Researcher: The target is the iron-sulfur cluster assembly protein CyaY from Ralstonia nicotianae.

Target sequence: MPPLTESEFLALADAELGRIERTVERAADEVDADIEIGRVGNVLTLEFDDGSKIIINSQTPMQELWVAARAGGFHFRRNDGRWVDTRSGEELYVALSRYVSQQSEVDVTLVAD

Starting minibinder: SLISLKGVFNMIAKDVNKLAKKYKKEHPDVDKKHLEYVTKAFIKFVYLVLVLFGISNAGGKIKKINYTEKEVEEFRKMFKDAFIDILEDLIQ

Computed backbone of the complex, before any changes:
Amino acid sequence: MPPLTESEFLALADAELGRIERTVERAADEVDADIEIGRVGNVLTLEFDDGSKIIINSQTPMQELWVAARAGGFHFRRNDGRWVDTRSGEELYVALSRYVSQQSEVDVTLVAD
Amino acid sequence: SLISLKGVFNMIAKDVNKLAKKYKKEHPDVDKKHLEYVTKAFIKFVYLVLVLFGISNAGGKIKKINYTEKEVEEFRKMFKDAFIDILEDLIQ
Repeated sequence: MPPLTESEFLALADAELGRIERTVERAADEVDADIEIGRVGNVLTLEFDDGSKIIINSQTPMQELWVAARAGGFHFRRNDGRWVDTRSGEELYVALSRYVSQQSEVDVTLVAD
Repeated sequence: SLISLKGVFNMIAKDVNKLAKKYKKEHPDVDKKHLEYVTKAFIKFVYLVLVLFGISNAGGKIKKINYTEKEVEEFRKMFKDAFIDILEDLIQ
């Protein structure tokens, strides 16, 4: 696949951050989880009842989404229309479901629309 | 004891720059401009995370953000591991 331009990457990353935001809102409502969601530019913040956070942002130099969670620091690259963890190959929403479930202490399944 | 945001950031930025320097030595054919760009972006990410993780406990005041020695140790490990993963991704 040809490499993305910076502009193309930024558009895809922005769309994905918006999709994560909507997906977390929907999933949290479905299970009555209290997750505070904030977005400033290319930074999405999820805050949990215990004060812990997940930070998700886009990183143009690597054309990745970077995630800081209780479980550690992770990075996802776009491959065949999906974002996958560059080390494990795990799909973004599968991974985020696990991170969010860990920090909300309820099972939260994130399914992108 | 407590370590200021500035202190924690400086410690981790030093860790990250040391890893980048080691990587450059081990991979002399690396695109040095790209490595520098990636490294600077990661250091900015470190600062962002340290601010966002600590700002609530500091009453919204960046100058009051501090961390325990245990928290600093955890951050240093997390960021070093994450940056090593980023560097390994450069060779793919």

Modeller: All structures and outcomes here are computed predictions, untested by experiment.

Researcher: The first trial is F45Y+F53L. Binder Phe45 lies against target Asn57 and Trp66, and binder Phe53 against target Lys53, Ile55 and Ala68. What is the expected affinity change?

Modeller: A decrease. Tyr45 keeps both partners, but Leu53 loses Ala68, and binder Ser56 loses its hydrogen bond to target Lys53. Leucine may fit poorly, or the added hydroxyl may be costly to bury.

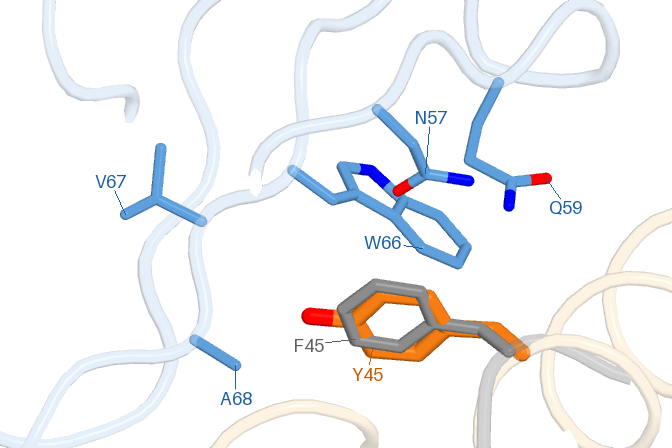
F45Y, with the old side chain gray, the new one orange, and target residues including Asn57 and Trp66 blue. Here and below, any dashes link polar atoms that lie close in one sampled model; only those that persist from model to model count as bonds in the text.

Researcher: Binder Tyr37 rests on target Pro61, while binder Asp85 touches target His75 and forms a salt bridge with target Arg87. Does Y37F+D85E disrupt association?

Modeller: Yes, predicted association weakens. Phe37 only grazes Pro61. Glu85 keeps the bridge and hydrogen-bonds to His75, but binder Asp89 loses its bridge to target Arg77. The longer acid may unsettle this polar cluster, though either change could be responsible.

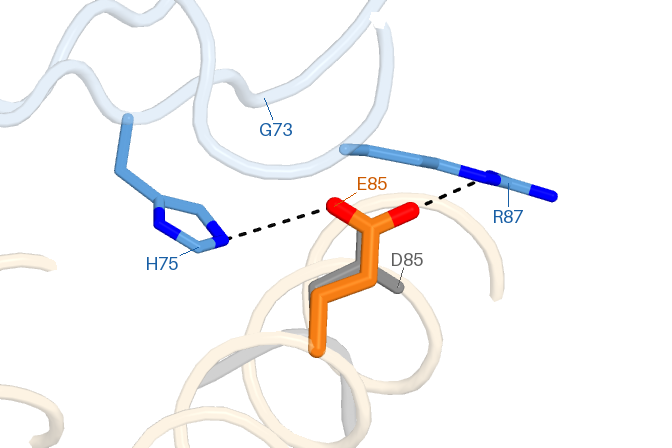
D85E beside target Gly73, His75 and Arg87.

Researcher: F53M+D89W alters binder Phe53 again, along with binder Asp89, which touches target Met62, His75 and Thr86 and pairs with Arg77. Is it neutral for binding?

Modeller: No, it is predicted to be detrimental. Met53 keeps all three partners. Trp89 lies against Met62, Arg77 and Thr86 but cannot form a salt bridge. That loss may outweigh the relief of removing a negative charge near target Glu64.

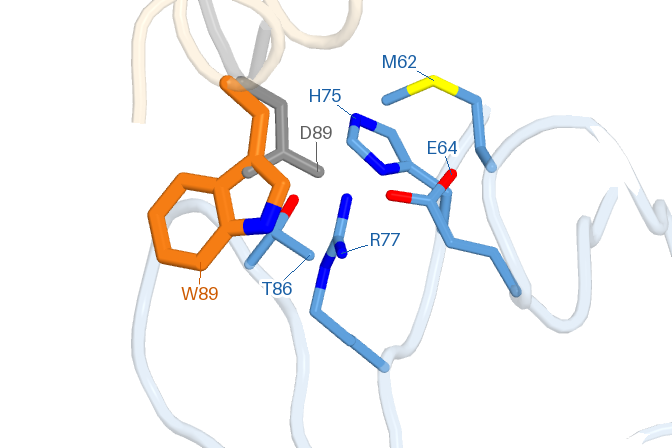
D89W among target Met62, Glu64, His75, Arg77 and Thr86.

Researcher: Binder His34 hydrogen-bonds to the backbone of target Pro61, the residue under binder Tyr37. If we make H34F+Y37A, do we lose affinity?

Modeller: Probably, according to the prediction. Phe34 cannot make that bond and touches target Met1 instead. Ala37 hardly reaches Pro61, and binder Val38 loses it too, suggesting a looser hold on the proline.

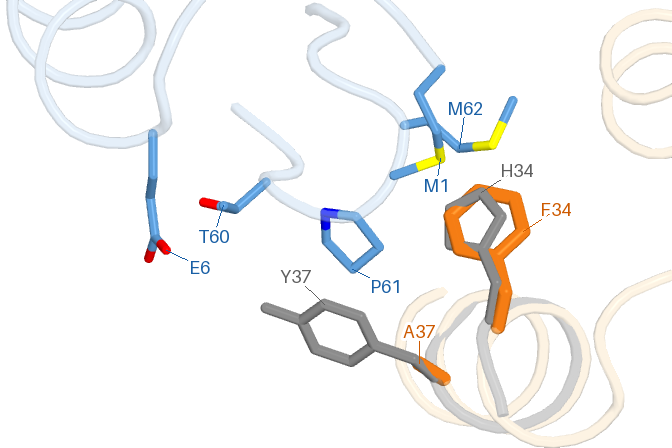
H34F+Y37A near target Met1, Pro61 and Met62.

Researcher: Binder Tyr37 and Ala41 both contact target Pro61. What affinity change is expected for Y37E+A41D?

Modeller: None to speak of, so the baseline stays. Asp41 touches Pro61, while Glu37 scarcely does. Binder His34 loses its hydrogen bond, and binder Asp89 gains bonds to target His75 and Thr86. These shifts may offset each other.

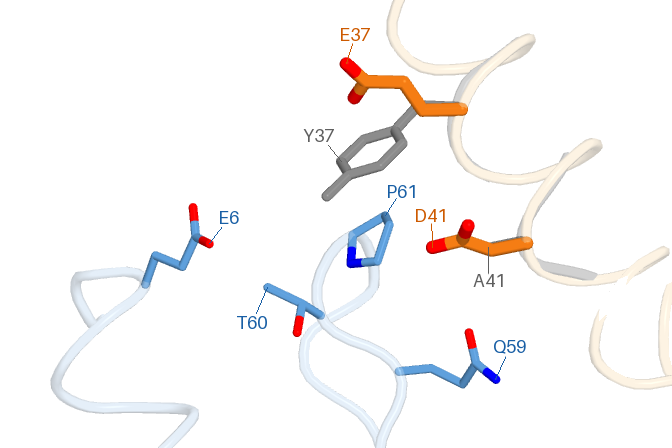
Y37E+A41D near target Gln59, Thr60 and Pro61.

Researcher: Binder Ala41 meets target Pro61, and binder Met78, in the third helix, covers target Gly72 and Gly73. Does A41L+M78N disrupt association?

Modeller: Yes, severely in the prediction. No reliable bound arrangement emerges, so contacts cannot explain it. Leucine might crowd the proline, or the short, polar asparagine might cover the glycines poorly.

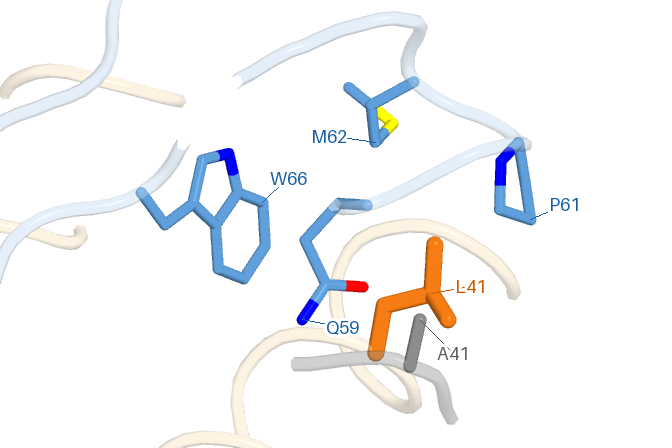
A41L with target Gln59, Pro61, Met62 and Trp66.

Researcher: Is M78T alone, at that binder position over the target's glycines, a neutral change?

Modeller: No, it harms predicted binding. Thr78 reaches Gly72 but not Gly73, and binder Phe53 and Ser56 lose contact with target Lys53. Glycines leave a strand's backbone exposed, and long, flexible methionine probably lies across it better than short, branched threonine.

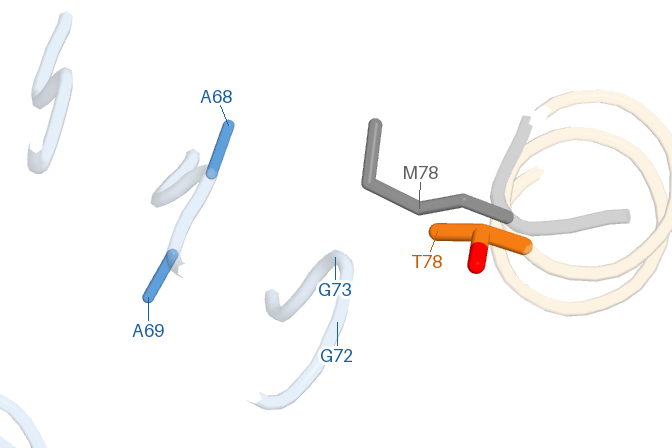
M78T beside target Ala68, Ala69, Gly72 and Gly73.

Researcher: Back to binder Tyr37 and Ala41, both against target Pro61. If we make Y37K+A41E, do we lose affinity?

Modeller: No, predicted affinity rises, and this becomes the baseline. Both new residues touch Pro61, and binder Phe45 gains target Ala68, although binder His34 loses its hydrogen bond. Opposite charges a turn apart may steady the second helix, but neither change can be credited alone.

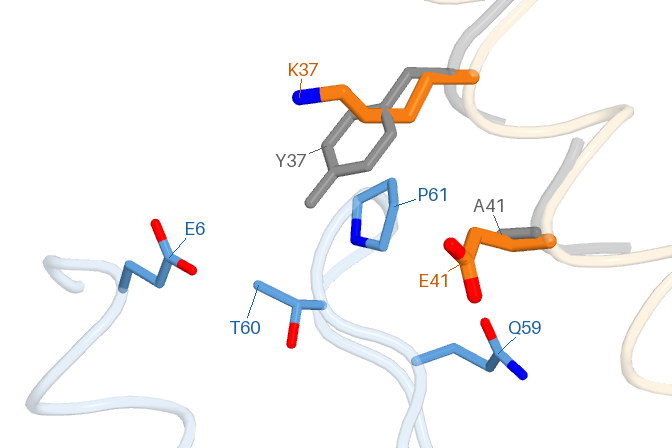
Y37K+A41E near target Glu6, Gln59, Thr60 and Pro61.

Researcher: Binder Lys37 now sits on target Pro61, with binder Phe53 still on target Lys53, Ile55 and Ala68. What is the expected affinity change for K37A+F53M?

Modeller: Probably a decrease. Ala37 still touches Pro61, Met53 loses Ala68, and binder Ser56 loses its hydrogen bond. Removing the lysine might also cost a favorable pairing with binder Glu41.

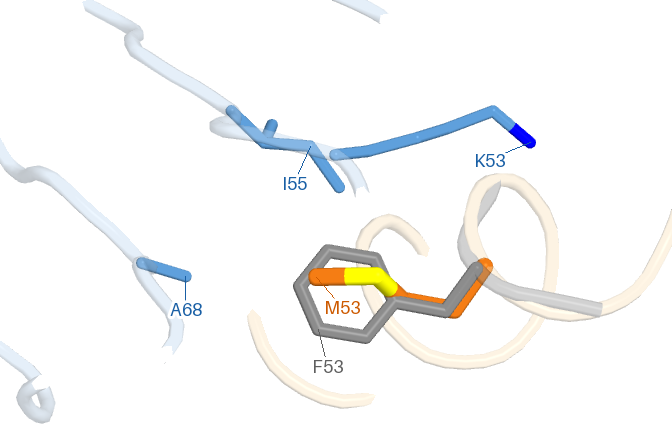
F53M, made together with K37A, beside target Lys53, Ile55 and Ala68.

Researcher: Does F53M by itself, replacing that same ring, disrupt association?

Modeller: No, it promotes association in the model and joins the baseline. Binder Met53 touches target Lys53 and Ile55, and binder Ser56 keeps its bond. No new contact explains the gain, though a flexible chain may settle more easily. The comparison suggests K37A was the liability in the previous pair.

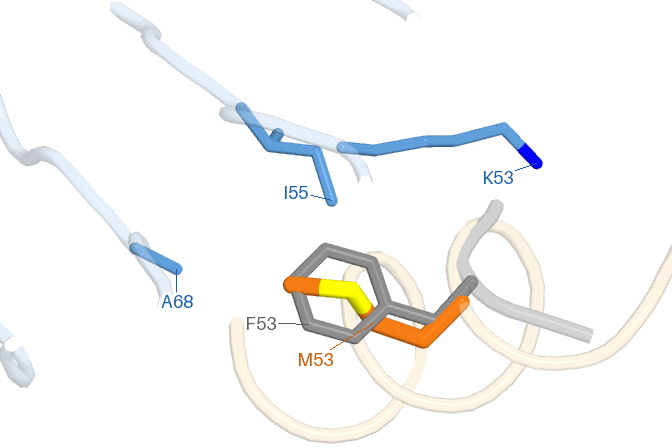
F53M alone beside target Lys53, Ile55 and Ala68.

Researcher: In this baseline, binder Met78 touches target Gly72. Is M78F neutral as far as binding goes?

Modeller: No, it is predicted to be highly detrimental. Phe78 reaches target Ala68, Gly72 and Gly73, yet binder Val49 loses Ala68, binder Lys37 leaves target Pro61, and binder Ser56 loses its bond. The rigid ring may gain its contacts by displacing the neighboring helix.

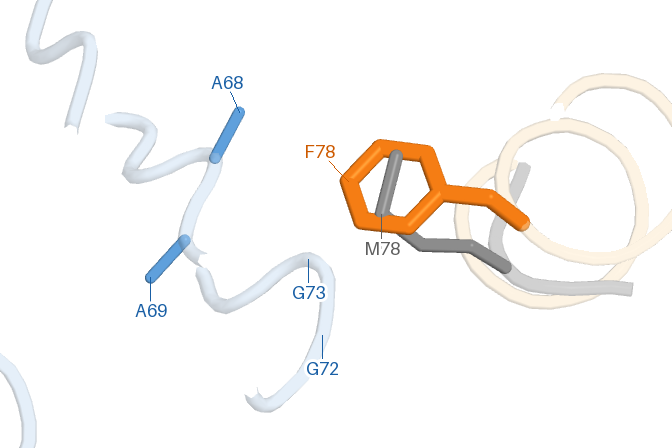
M78F against target Ala68, Gly72 and Gly73.

Researcher: Binder Glu41 touches target Pro61. Binder Ala82 touches target Gly73 and has a backbone hydrogen bond with target His75. If we make E41A+A82M, do we lose affinity?

Modeller: No, the prediction is a gain, and both changes carry forward. Ala41 only brushes the target, but Met82 spans target Trp66, Gly73 and His75, and binder Asp89 gains a bridge to target Arg77. Methionine plausibly fills space that alanine left empty, though its effect is not isolated.

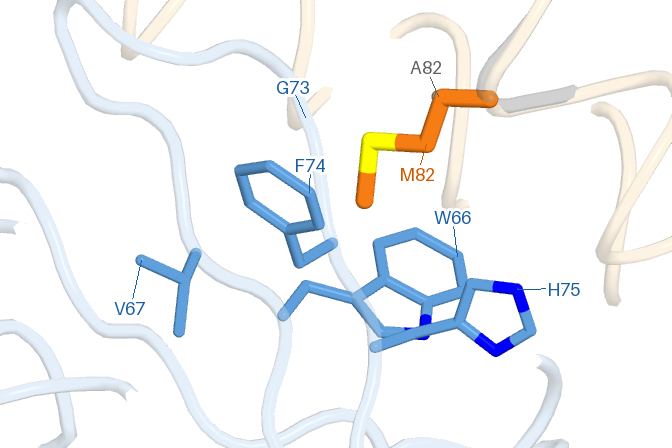
A82M beside target Trp66, Gly73 and His75.

Researcher: Binder Val49 contacts target Ile55 and Ala68, and binder Met78 covers target Gly72 and Gly73. How is affinity expected to change with V49E+M78Q?

Modeller: It falls sharply. Glu49 loses Ala68, and Gln78 loses Gly73 while hydrogen-bonding to the backbone of target Ala69. Binder Leu52 also loses its backbone bond to target Lys53. Burying charged and polar groups on this nonpolar patch probably costs more than the new bond repays.

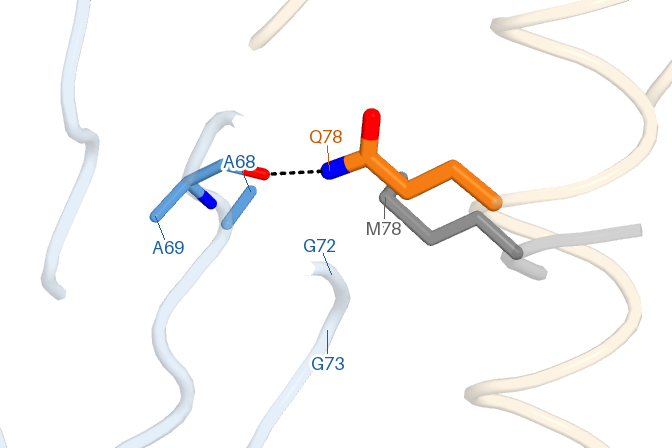
M78Q near target Ala69, Gly72 and Gly73.

Researcher: Binder Phe42 leans on target Trp66, and binder Asp85 touches target His75 and pairs with Arg87. Does F42M+D85H disrupt association?

Modeller: No, modelled association is about the same, and the baseline stands. Met42 keeps Trp66. His85 touches Arg87 without a salt bridge, while binder Asp89 switches its bridge from target Arg77 to Arg87, perhaps compensating.

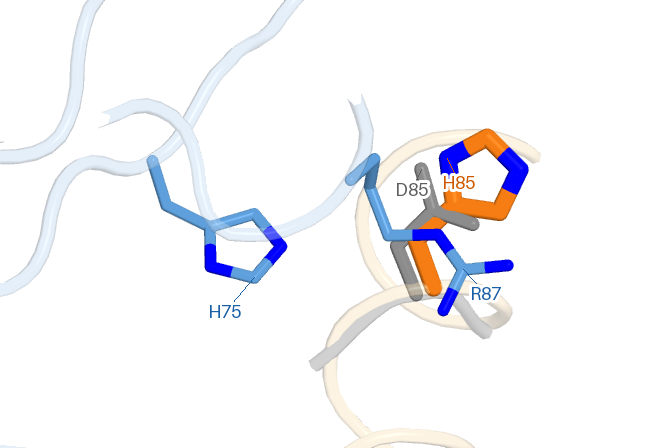
D85H with target His75 and Arg87.

Researcher: Binder Phe45 covers target Asn57 and Trp66, and binder Met82 covers target Trp66, Gly73 and His75. Is F45N+M82T neutral?

Modeller: No, predicted binding is far worse, and the binder cannot be placed with confidence. Two smaller, more polar residues probably strip much of the cover from Trp66, but there are no dependable contacts to confirm that.

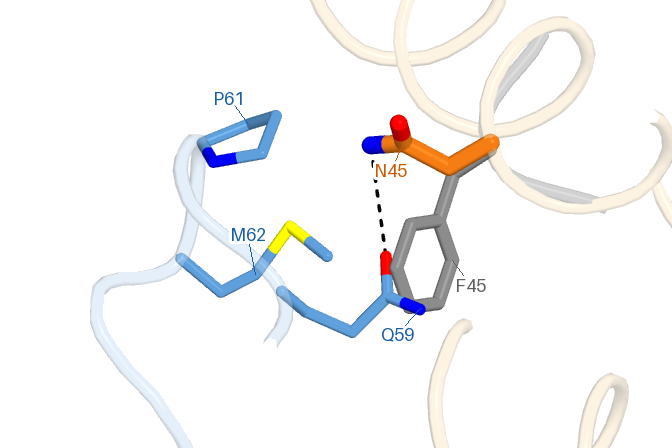
F45N, with the old binder laid onto the new pose, near target Gln59, Pro61 and Met62.

Researcher: Binder Ala41 skims target Gln59, Pro61 and Trp66, and binder Met82 sits as before. Do we lose affinity with A41S+M82F?

Modeller: No, predicted affinity holds, and the baseline is unchanged. Ser41 stays marginal. Phe82 keeps methionine's partners and adds target Phe74, while some contacts elsewhere drop away, including binder Leu48 with target Asn57. Position 82 seems to have room for a ring.

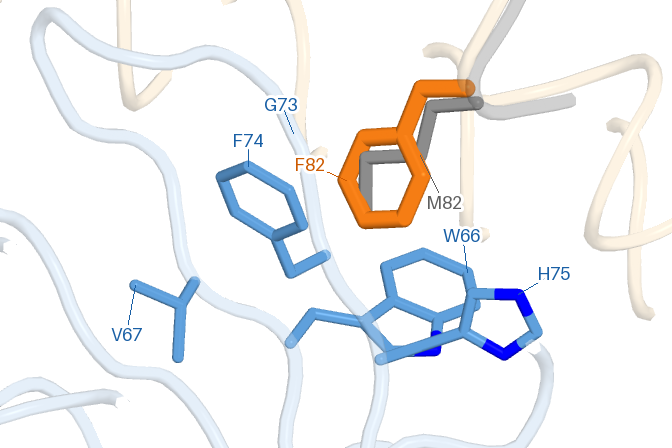
M82F beside target Trp66, Gly73, Phe74 and His75.

Researcher: Binder His34 now hardly reaches target Pro61 and Met62, and binder Glu88 forms a salt bridge with target Arg87. What is the expected affinity change for H34F+E88D?

Modeller: Essentially none, so neither change is kept. Phe34 settles against Pro61 and Met62, while the shorter Asp88 makes no lasting target contact. Better nonpolar contact may balance the lost bridge.

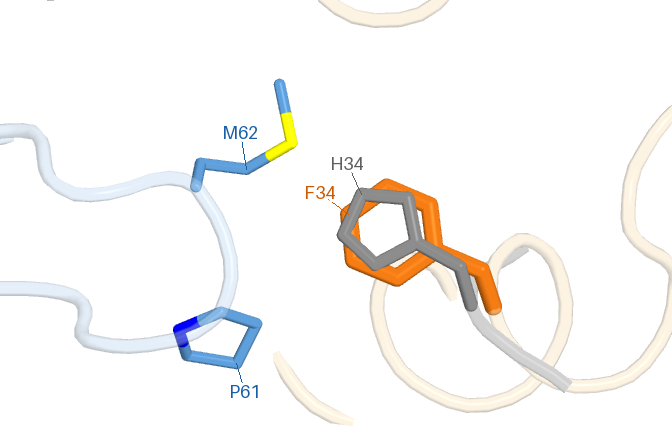
H34F beside target Pro61 and Met62.

Researcher: Which design ranks best overall?

Modeller: The one carrying Y37K+F53M+A82M, with binder position 41 back at alanine. Its predicted binding is far better than the start's, and its interface is confidently modelled.

Final sequence: SLISLKGVFNMIAKDVNKLAKKYKKEHPDVDKKHLEKVTKAFIKFVYLVLVLMGISNAGGKIKKINYTEKEVEEFRKMFKDMFIDILEDLIQ

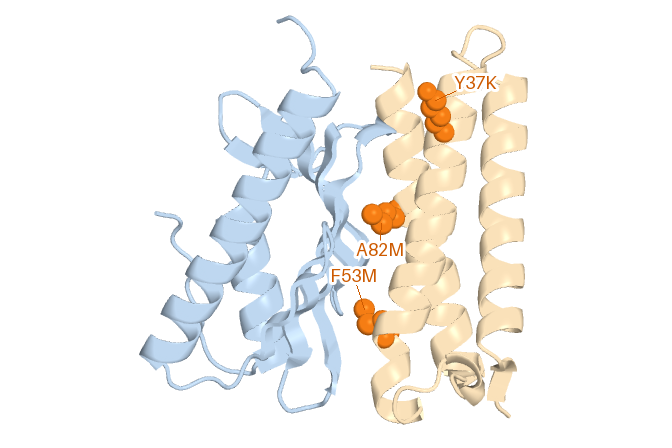
The final complex, with the target pale blue, the binder pale orange, and side chains that differ from the start as orange spheres.

Researcher: What does this target want from a binder?

Modeller: The predictions favor two helices laying nonpolar side chains across the target's strands. Binder Phe42, Phe45, Met82 and Ile86 surround target Trp66, while binder Val49, Leu52 and Met53 cover target Ile55. Fit seems to matter more than bulk. Methionine beats phenylalanine at binder position 53, and both threonine and phenylalanine at 78, over the target's glycines. Position 82 appears to accept either methionine or phenylalanine.

At the edges, they favor binder Lys37 near target Pro61, hydrogen bonds from binder Ser56 and the Leu52 backbone to target Lys53, and acids at binder positions 85, 88 and 89 facing target Arg77 and Arg87, though not every salt bridge appears essential.

They argue against replacing binder Met78. From paired changes, and so less certainly, they also disfavor a charge at binder position 49, small polar residues at 45 and 82, alanine at 37 and tryptophan at 89.